The target is a DUF6630 domain-containing protein.

Target sequence: MSEQEKIGYISLVKLCLRPNRQNDLSSFFDHLRDYSKDEDYMTTLNYVMEYSDKQNLFFIMVLDWKQDIETLQWRLSNSLSNNFDLAIELPNPKNYEQTASVAFDNIFEDYDKPLRNNGLQMGFIDTQSDEYVIFVHKIDDKEKVESAVEKIGYKYHEK

Starting minibinder sequence: RRRFTVQALDTILEKIRRSDDPEERKELYKAGMDLAEKVESKEEDPSFKLLLEAFKEQFEKAIQ

This is the structural model for those sequences.
């Protein structure tokens, strides 16, 4: 990974991950290579997201476009409690059609609203894929977060 | 390849989490652990080895 990419990932860790787990994930970054020439179809962001998920960090999280709303609620609830020490009431997934997915109209907006009422928000990393790549950050940190996402080679979006 | 291995391990893990059949859960656990260990034994990339170890920890937690 380039020095600029490493700076971007470290910045996101400092802004969005519980302090006592930041060194574990930053240490993992020291093992990452330049994957741009690899033919195994894994990107640096793929490694970061998979490792974070398997370490239950609830940091940068992936949702398939068909992903159920219960998983969205579960990921956000855990991100809030583990990384921000907050228990925020989130919409009940059962309020939506059983076949609804996270791609359904207003789902992300509905879940973002209670975050914003608590000084937080969802952030999105545009990977130009069929997946949503999401995380939670403080509203006040938006400019720092957007800059860090650009350093790792992507565009930041919000709802 | 590594992407295929990750997809297979994620699929196995998801199936363990959704299953309420104790024998199916044991079989899936063994399949996931065996795959992760087999791939790890031949892997030279440190970051992928760490990811495989993290998968094995998740299989242990999922079966509990």
């Amino acid at each position: 990974m380039s020095e600029q990419e490493k700076i971007g990932y470290i910045s996101l860790v400092k802004l969005c991950l519980r302090p006592n787990r930041q060194n574990d994930l930053s240490s993992f970054f020291d093992h990452l290579r330049d994957y741009s020439k690899d033919e195994d179809y894994m990107t640096t962001l793929n490694y970061v997201m998979e490792y974070s998920d398997k370490q239950n960090l609830f940091f940068i999280m992936v949702l398939d476009w068909k992903q159920d709303i219960e998983t969205l609620q579960w990921r956000l609830s855990n991100s809030l409690s583990n990384n921000f020490d907050l228990a925020i009431e989130l919409p009940n997934p059962k309020n939506y059609e059983q076949t609804a997915s996270v791609a359904f109209d207003n789902i992300f907006e509905d879940y973002d609203k209670p975050l914003r009422n608590n000084g937080l928000q969802m952030g999105f990393i545009d990977t130009q894929s069929d997946e949503y790549v999401i995380f939670v950050h403080k509203i006040d940190d938006k400019e720092k977060v957007e800059s860090a996402v650009e350093k790792i080679g992507y565009k930041y979006h919000e709802k | 390849r590594r992407r295929f291995t990750v997809q297979a391990l994620d699929t196995i893990l998801e199936k363990i989490r959704r299953s309420d059949d104790p024998e199916e859960r044991k079989e899936l656990y063994k399949a996931g652990m065996d795959l992760a260990e087999k791939v790890e034994s031949k892997e030279e990339d440190p970051s992928f080895k760490l990811l495989l170890e993290a998968f094995k920890e998740q299989f242990e937690k999922a079966i509990q």

All structures and binding effects here are model predictions, and experiments might show something different.

Trial 1 makes the changes L13G and P46V in the starting binder, and predicted binding is essentially unchanged. Leu13, in helix 1, rests against target Lys54, a contact that glycine gives up. In helix 3, valine takes over from Pro46 against target His31, and nearby binder Ser47 gains hydrogen bonds to the target backbone at His31 and Leu32. Either the effects are small or they offset each other. The starting design remains the incumbent, the best design so far.

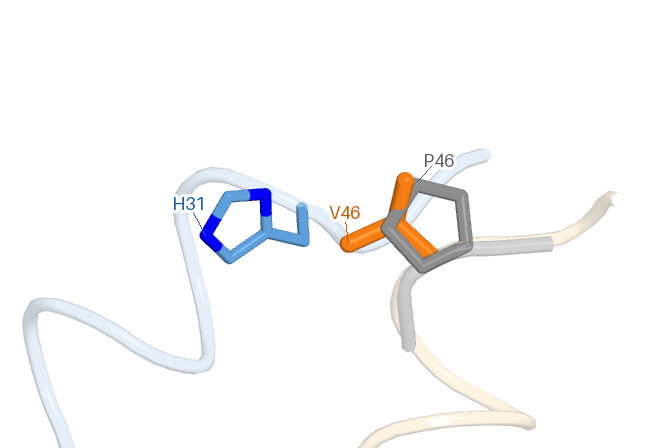
P46V beside target His31, with the old side chain in gray, the new one in orange and the target residue in blue. Each close-up shows one of several predicted models, with close polar atoms joined by dashes; the text follows the consensus of the predictions, so the two can differ.

Trial 2 pairs V6A with D45Q and ranks far worse. In the incumbent, Val6 of helix 1 lies against target Met42 and Glu50, while the loop residue Asp45 forms a salt bridge with target Arg33. Alanine offers less nonpolar surface and glutamine has no charge, so either could be costly. The variant cannot be placed reliably on the target, which leaves its contacts unknown.

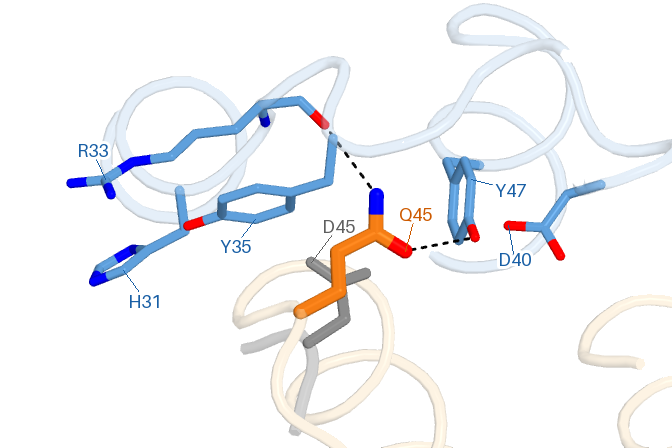
D45Q with target His31, Arg33, Tyr35, Asp40 and Tyr47.

With F48A and K61E in trial 3, predicted binding is weaker. Binder Phe48, in helix 3, meets target Tyr47, which alanine scarcely reaches. Binder position 61 only grazes target Asn56 with either charge. The salt bridges from binder Arg2 to target Asp40 and from binder Asp45 to target Arg33 also disappear. Loss of the aromatic contact is the likelier cause, although the charge reversal may contribute.

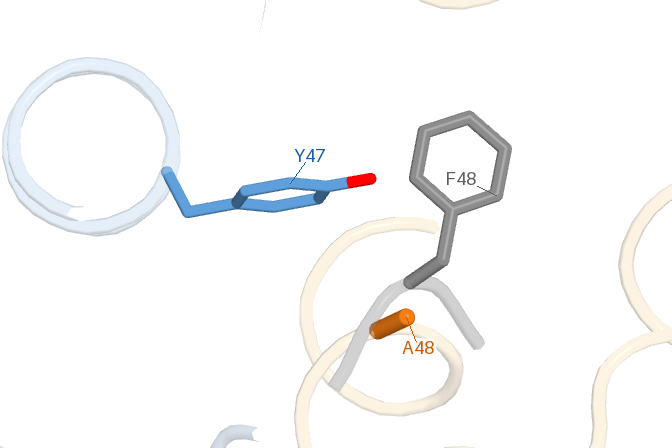
F48A next to target Tyr47.

Trial 4 introduces S47Y and F55K, both in helix 3, and predicted affinity falls sharply. Binder Ser47 sits among target Phe28, His31 and Leu32 and hydrogen-bonds to target Tyr35, while binder Phe55 lies along target Lys54. No dependable bound arrangement emerges for the variant. The old contacts suggest that tyrosine is too large for the space around the serine, and that the new lysine would face another positive charge.

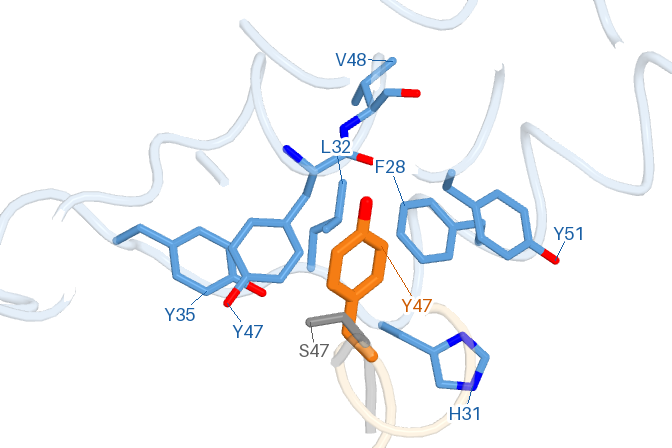
S47Y laid onto the incumbent's pose, among target Phe28, His31, Leu32, Tyr35, Tyr47 and Tyr51.

In trial 5, the combination of L13F and F55Y is computed to be strongly unfavorable. Binder Leu13 and Phe55 both touch target Lys54, whose long hydrocarbon stem suits nonpolar neighbors. Each change adds bulk, and tyrosine also brings a polar hydroxyl. Crowding around the lysine is plausible, but the variant's position on the target is too uncertain to confirm it.

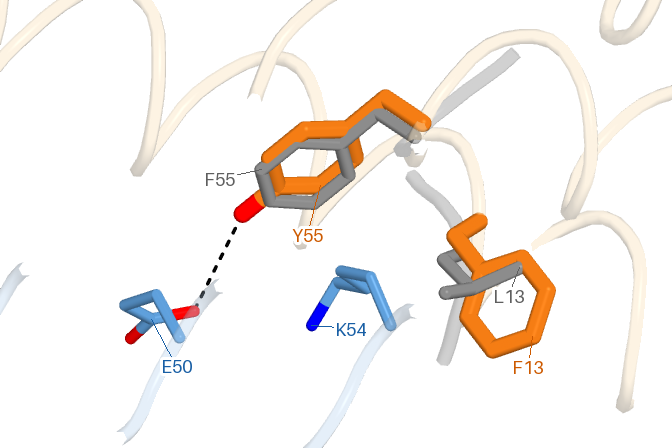
F55Y and L13F near target Glu50 and Lys54.

Trial 6 carries R2S and L51V, and predicted binding is greatly reduced. Binder Arg2, in helix 1, forms salt bridges with Asp38 and Asp40 in a target loop. Serine instead makes hydrogen bonds to the target, at Tyr47 and at the backbone of Asp40 and Met42. In helix 3, Leu51 contacts target Glu50 and Tyr51, whereas the shorter valine contacts target Phe28 and Tyr51. The new interactions apparently fail to make up for the lost charge pairing, the leucine's reach, or both.

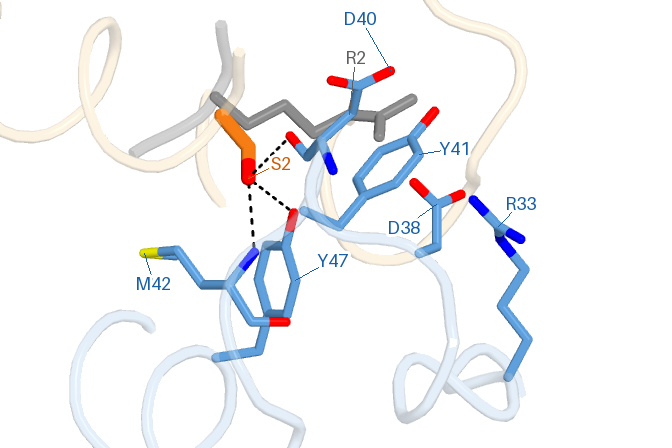
R2S with target Arg33, Asp38, Asp40, Tyr41, Met42 and Tyr47.

Trial 7 makes S47A and L50M in helix 3, and predicted binding is much stronger. Binder Ala47 loses the serine's hydrogen bond to target Tyr35, but stays against target Phe28, His31 and Leu32 and also touches target Tyr47. Binder Met50 keeps the leucine's contacts with target Phe28 and His31 and extends to target Tyr51. This largely aromatic, nonpolar patch probably suits a methyl group better than a hydroxyl that must shed water, though this trial alone cannot separate the changes. Both are carried forward in the new incumbent.

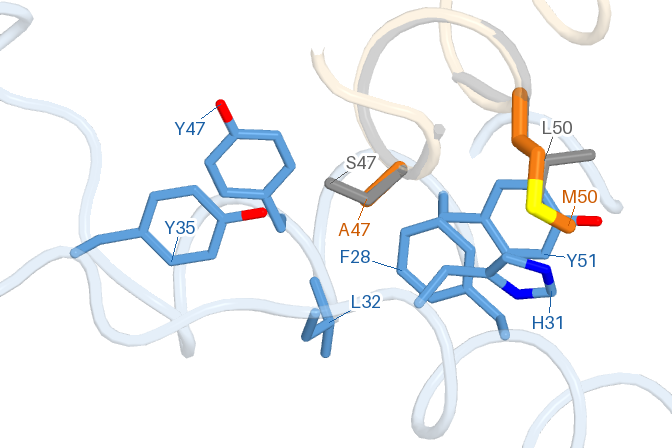
S47A and L50M among target Phe28, His31, Leu32, Tyr35, Tyr47 and Tyr51.

Trial 8 combines T5V with the reversion M50L and ranks about level with the incumbent. Position 5, in binder helix 1, makes no lasting contact with the target as either residue. Leucine at binder position 50 retains target Phe28 and His31 but lets go of target Tyr51. That extra reach therefore seems dispensable, which points to S47A as the main source of the gain in trial 7, unless T5V masks a loss. The incumbent keeps Thr5 and Met50.

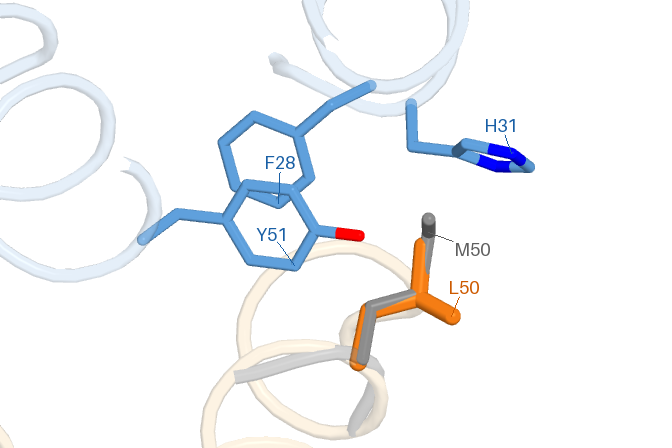
M50L beside target Phe28, His31 and Tyr51.

D10N and E57R, in trial 9, leave predicted affinity about where it was. Binder Asp10, in helix 1, forms a salt bridge with target Lys54 but also sits near the like charges of target Glu50 and Asp53. Neutral asparagine hydrogen-bonds to both Glu50 and Lys54. In helix 3, Arg57 hydrogen-bonds to target Gln55, which the glutamate only brushed, while binder Ala47 loses touch with target Tyr47. The new hydrogen bonds bring no evident net benefit, and neither change is kept.

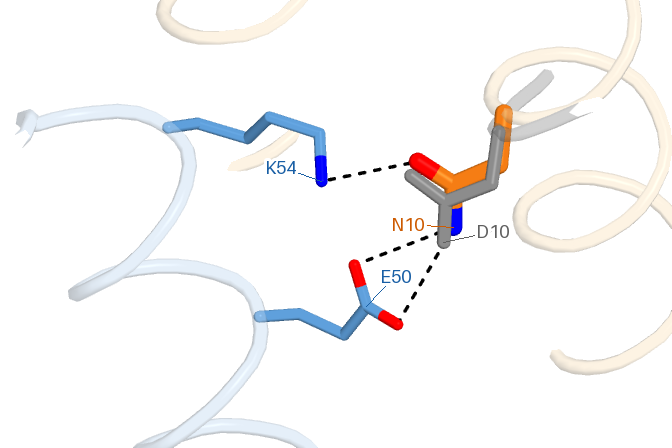
D10N with target Glu50 and Lys54.

Trial 10 puts A54W and F55W into helix 3, and predicted binding is far weaker. Binder Ala54 fits against target Tyr51, whereas tryptophan there lies against target Lys54 and hydrogen-bonds to its backbone. Binder Trp55 stays on that same lysine. Meanwhile helix 1 loses the contacts of Val6 with target Glu50 and of Leu13 with target Lys54. The large rings may disturb how the binder's helices sit, and a new salt bridge from binder Arg3 to target Glu131 does not compensate.

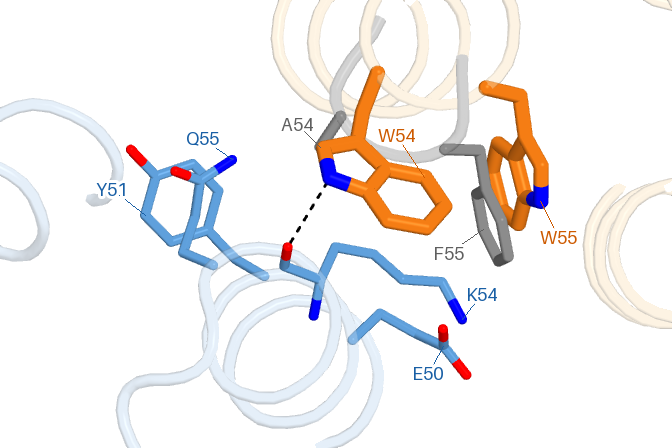
A54W and F55W near target Glu50, Tyr51, Lys54 and Gln55.

For F48V and M50K in trial 11, predicted affinity falls steeply. Binder Val48 still touches target Tyr47, but with less surface than the phenylalanine ring. Binder Lys50 remains against target Phe28 and His31 and no longer reaches target Tyr51. Since losing that contact is tolerated in trial 8, the likelier causes are a charge placed on a mostly nonpolar patch, the smaller side chain at position 48, or the two together.

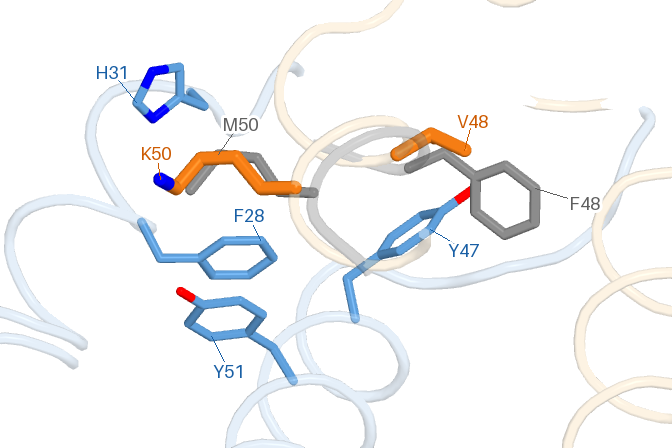
M50K and F48V with target Phe28, His31, Tyr47 and Tyr51.

Trial 12 joins R1S to D10N, and predicted binding is improved. The binder's first residue only skims target Asp40, whether arginine or serine. Binder Asn10 again trades the salt bridge for hydrogen bonds to target Glu50 and Lys54, presumably easing repulsion from the acidic residues nearby. Elsewhere, binder Asp45 settles against target Tyr35 and binder Ala47 parts from target Tyr47. D10N brings no net gain alongside E57R, so R1S may help here or E57R may have cancelled a benefit there; the contacts do not settle which. This variant becomes the incumbent.

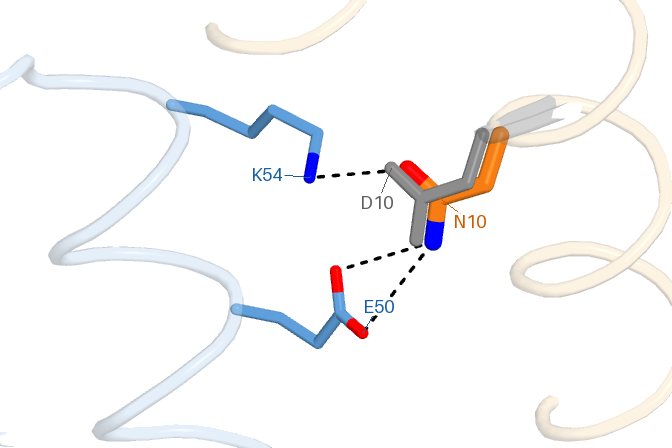
D10N beside target Glu50 and Lys54.

Trial 13, with L51I and F55R, ranks much worse. Binder Ile51 keeps the leucine's contact with target Glu50 but exchanges target Tyr51 for Tyr47. Binder Arg55 leaves target Lys54, where the phenylalanine rested, and forms a salt bridge with Glu50. The binder shifts on the target, separating its Arg2, Arg3 and Val6 from target Asp40, Met42 and Glu50, respectively, in the interactions they had made. The altered shape and charge in helix 3 seem to come at the expense of helix 1.

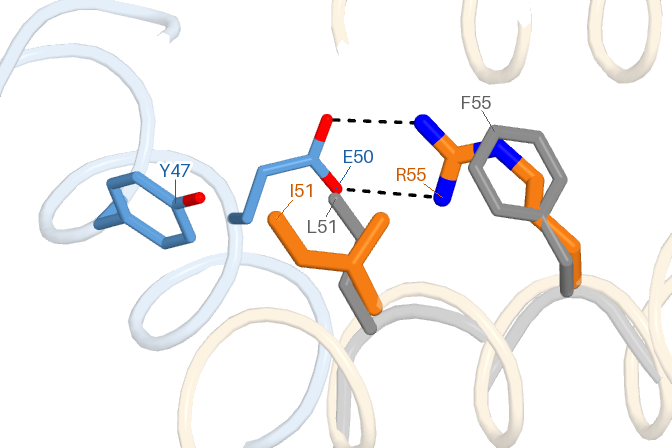
L51I and F55R near target Tyr47 and Glu50, with the old binder laid onto the new pose.

In trial 14, F4N and K61Q leave predicted binding more or less unchanged. Position 4 in helix 1 has no persistent target partner before or after, and position 61 in helix 3 stays at the edge of contact with target Asn56. Their peripheral location probably explains the tolerance. The incumbent stays as it is.

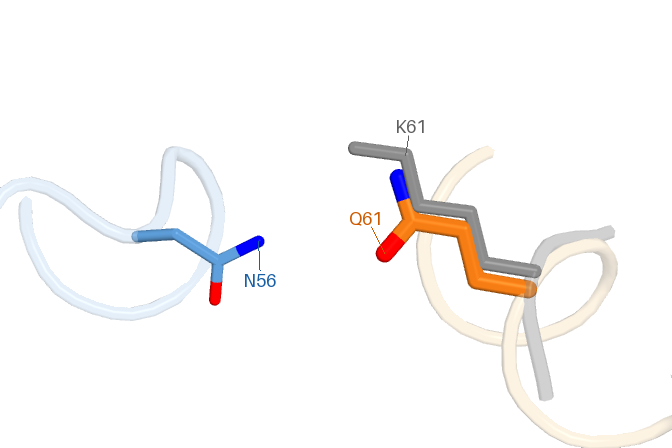
K61Q next to target Asn56.

Trial 15 brings R2L and V6A into helix 1, a pair computed to be unfavorable. Binder Leu2 touches target Tyr41 and makes a main-chain hydrogen bond with target Asp40, but cannot form the arginine's salt bridges to Asp38 and Asp40. Binder Ala6 hardly reaches target Met42 and loses target Glu50. Either loss could explain the result, which agrees in direction with trials 2 and 6.

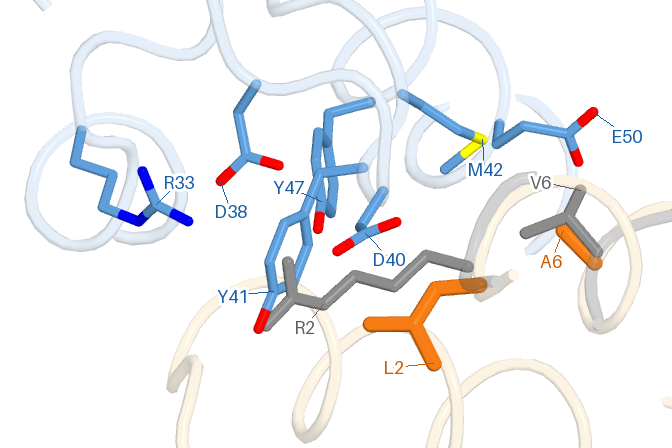
R2L and V6A with target Arg33, Asp38, Asp40, Tyr41, Met42, Tyr47 and Glu50.

With D45Y and K61R in trial 16, predicted binding is much reduced. In the binder's loop, Asp45 pairs with target Arg33 and both touches and hydrogen-bonds to target Tyr35. Tyrosine keeps a hydrogen bond to Tyr35 and leans on target Tyr47, but the salt bridge is gone. Binder Arg61, like the lysine before it, makes only glancing contact with target Asn56, so replacing the small acidic residue is the more probable cause.

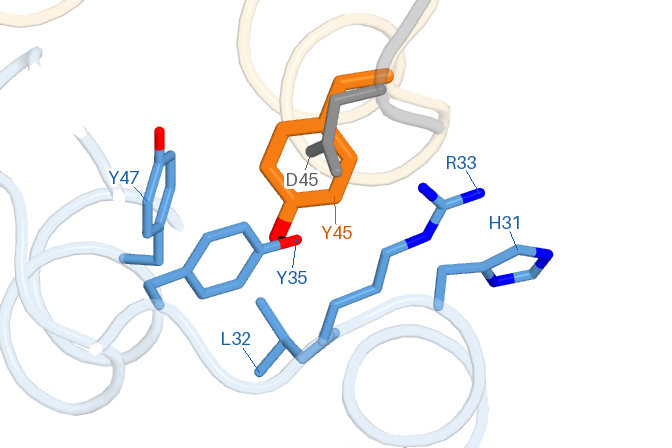
D45Y among target His31, Leu32, Arg33, Tyr35 and Tyr47.

The best design overall is the incumbent from trial 12, carrying R1S, D10N, S47A and L50M. It ranks far better than the starting design, and its interface is predicted with confidence.

Final sequence: SRRFTVQALNTILEKIRRSDDPEERKELYKAGMDLAEKVESKEEDPAFKMLLEAFKEQFEKAIQ

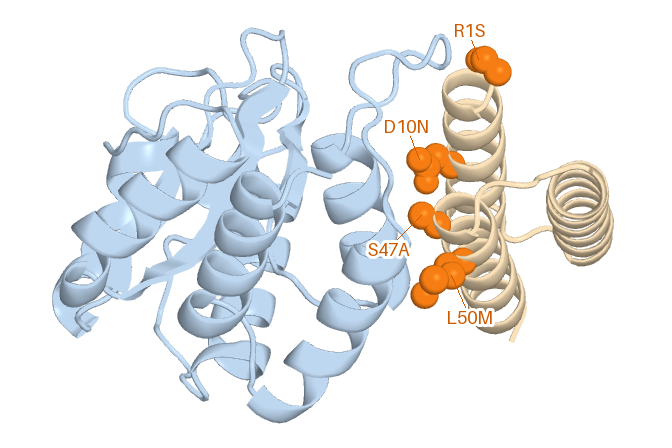
The final complex, with the target in pale blue, the binder in pale orange and the side chains changed by R1S, D10N, S47A and L50M as orange spheres.

Against this target, the predictions favor a binder whose helix 3 presents a closely fitted nonpolar face. The best-supported gain is a small alanine at binder position 47, against target Phe28, His31 and Leu32. Around it, the better designs have Phe48 on target Tyr47, methionine or leucine at position 50, and Leu51 and a compact Ala54 on target Tyr51. Binder Phe55 lies along target Lys54, accompanied by Leu13 and Gln58.

Around that face, the predictions favor complementary charges: binder Arg2 for target Asp38 and Asp40, and binder Asp45 for target Arg33. Binder Val6 supplies nonpolar contact with target Met42 and Glu50, and a neutral Asn10 appears to suit the mixed charges of target Glu50 and Lys54, at least together with binder Ser1. Binder positions 4 and 5 seem to matter little.

Because the changes come in pairs, these individual preferences are inferences. The patterns to avoid are those of the designs that rank worse: large rings at binder positions 47 or 54, added bulk around target Lys54, positive charge at binder positions 50 or 55, smaller or beta-branched replacements for binder Phe48 and Leu51, trimming binder Val6, and removing the charges of binder Arg2 or Asp45.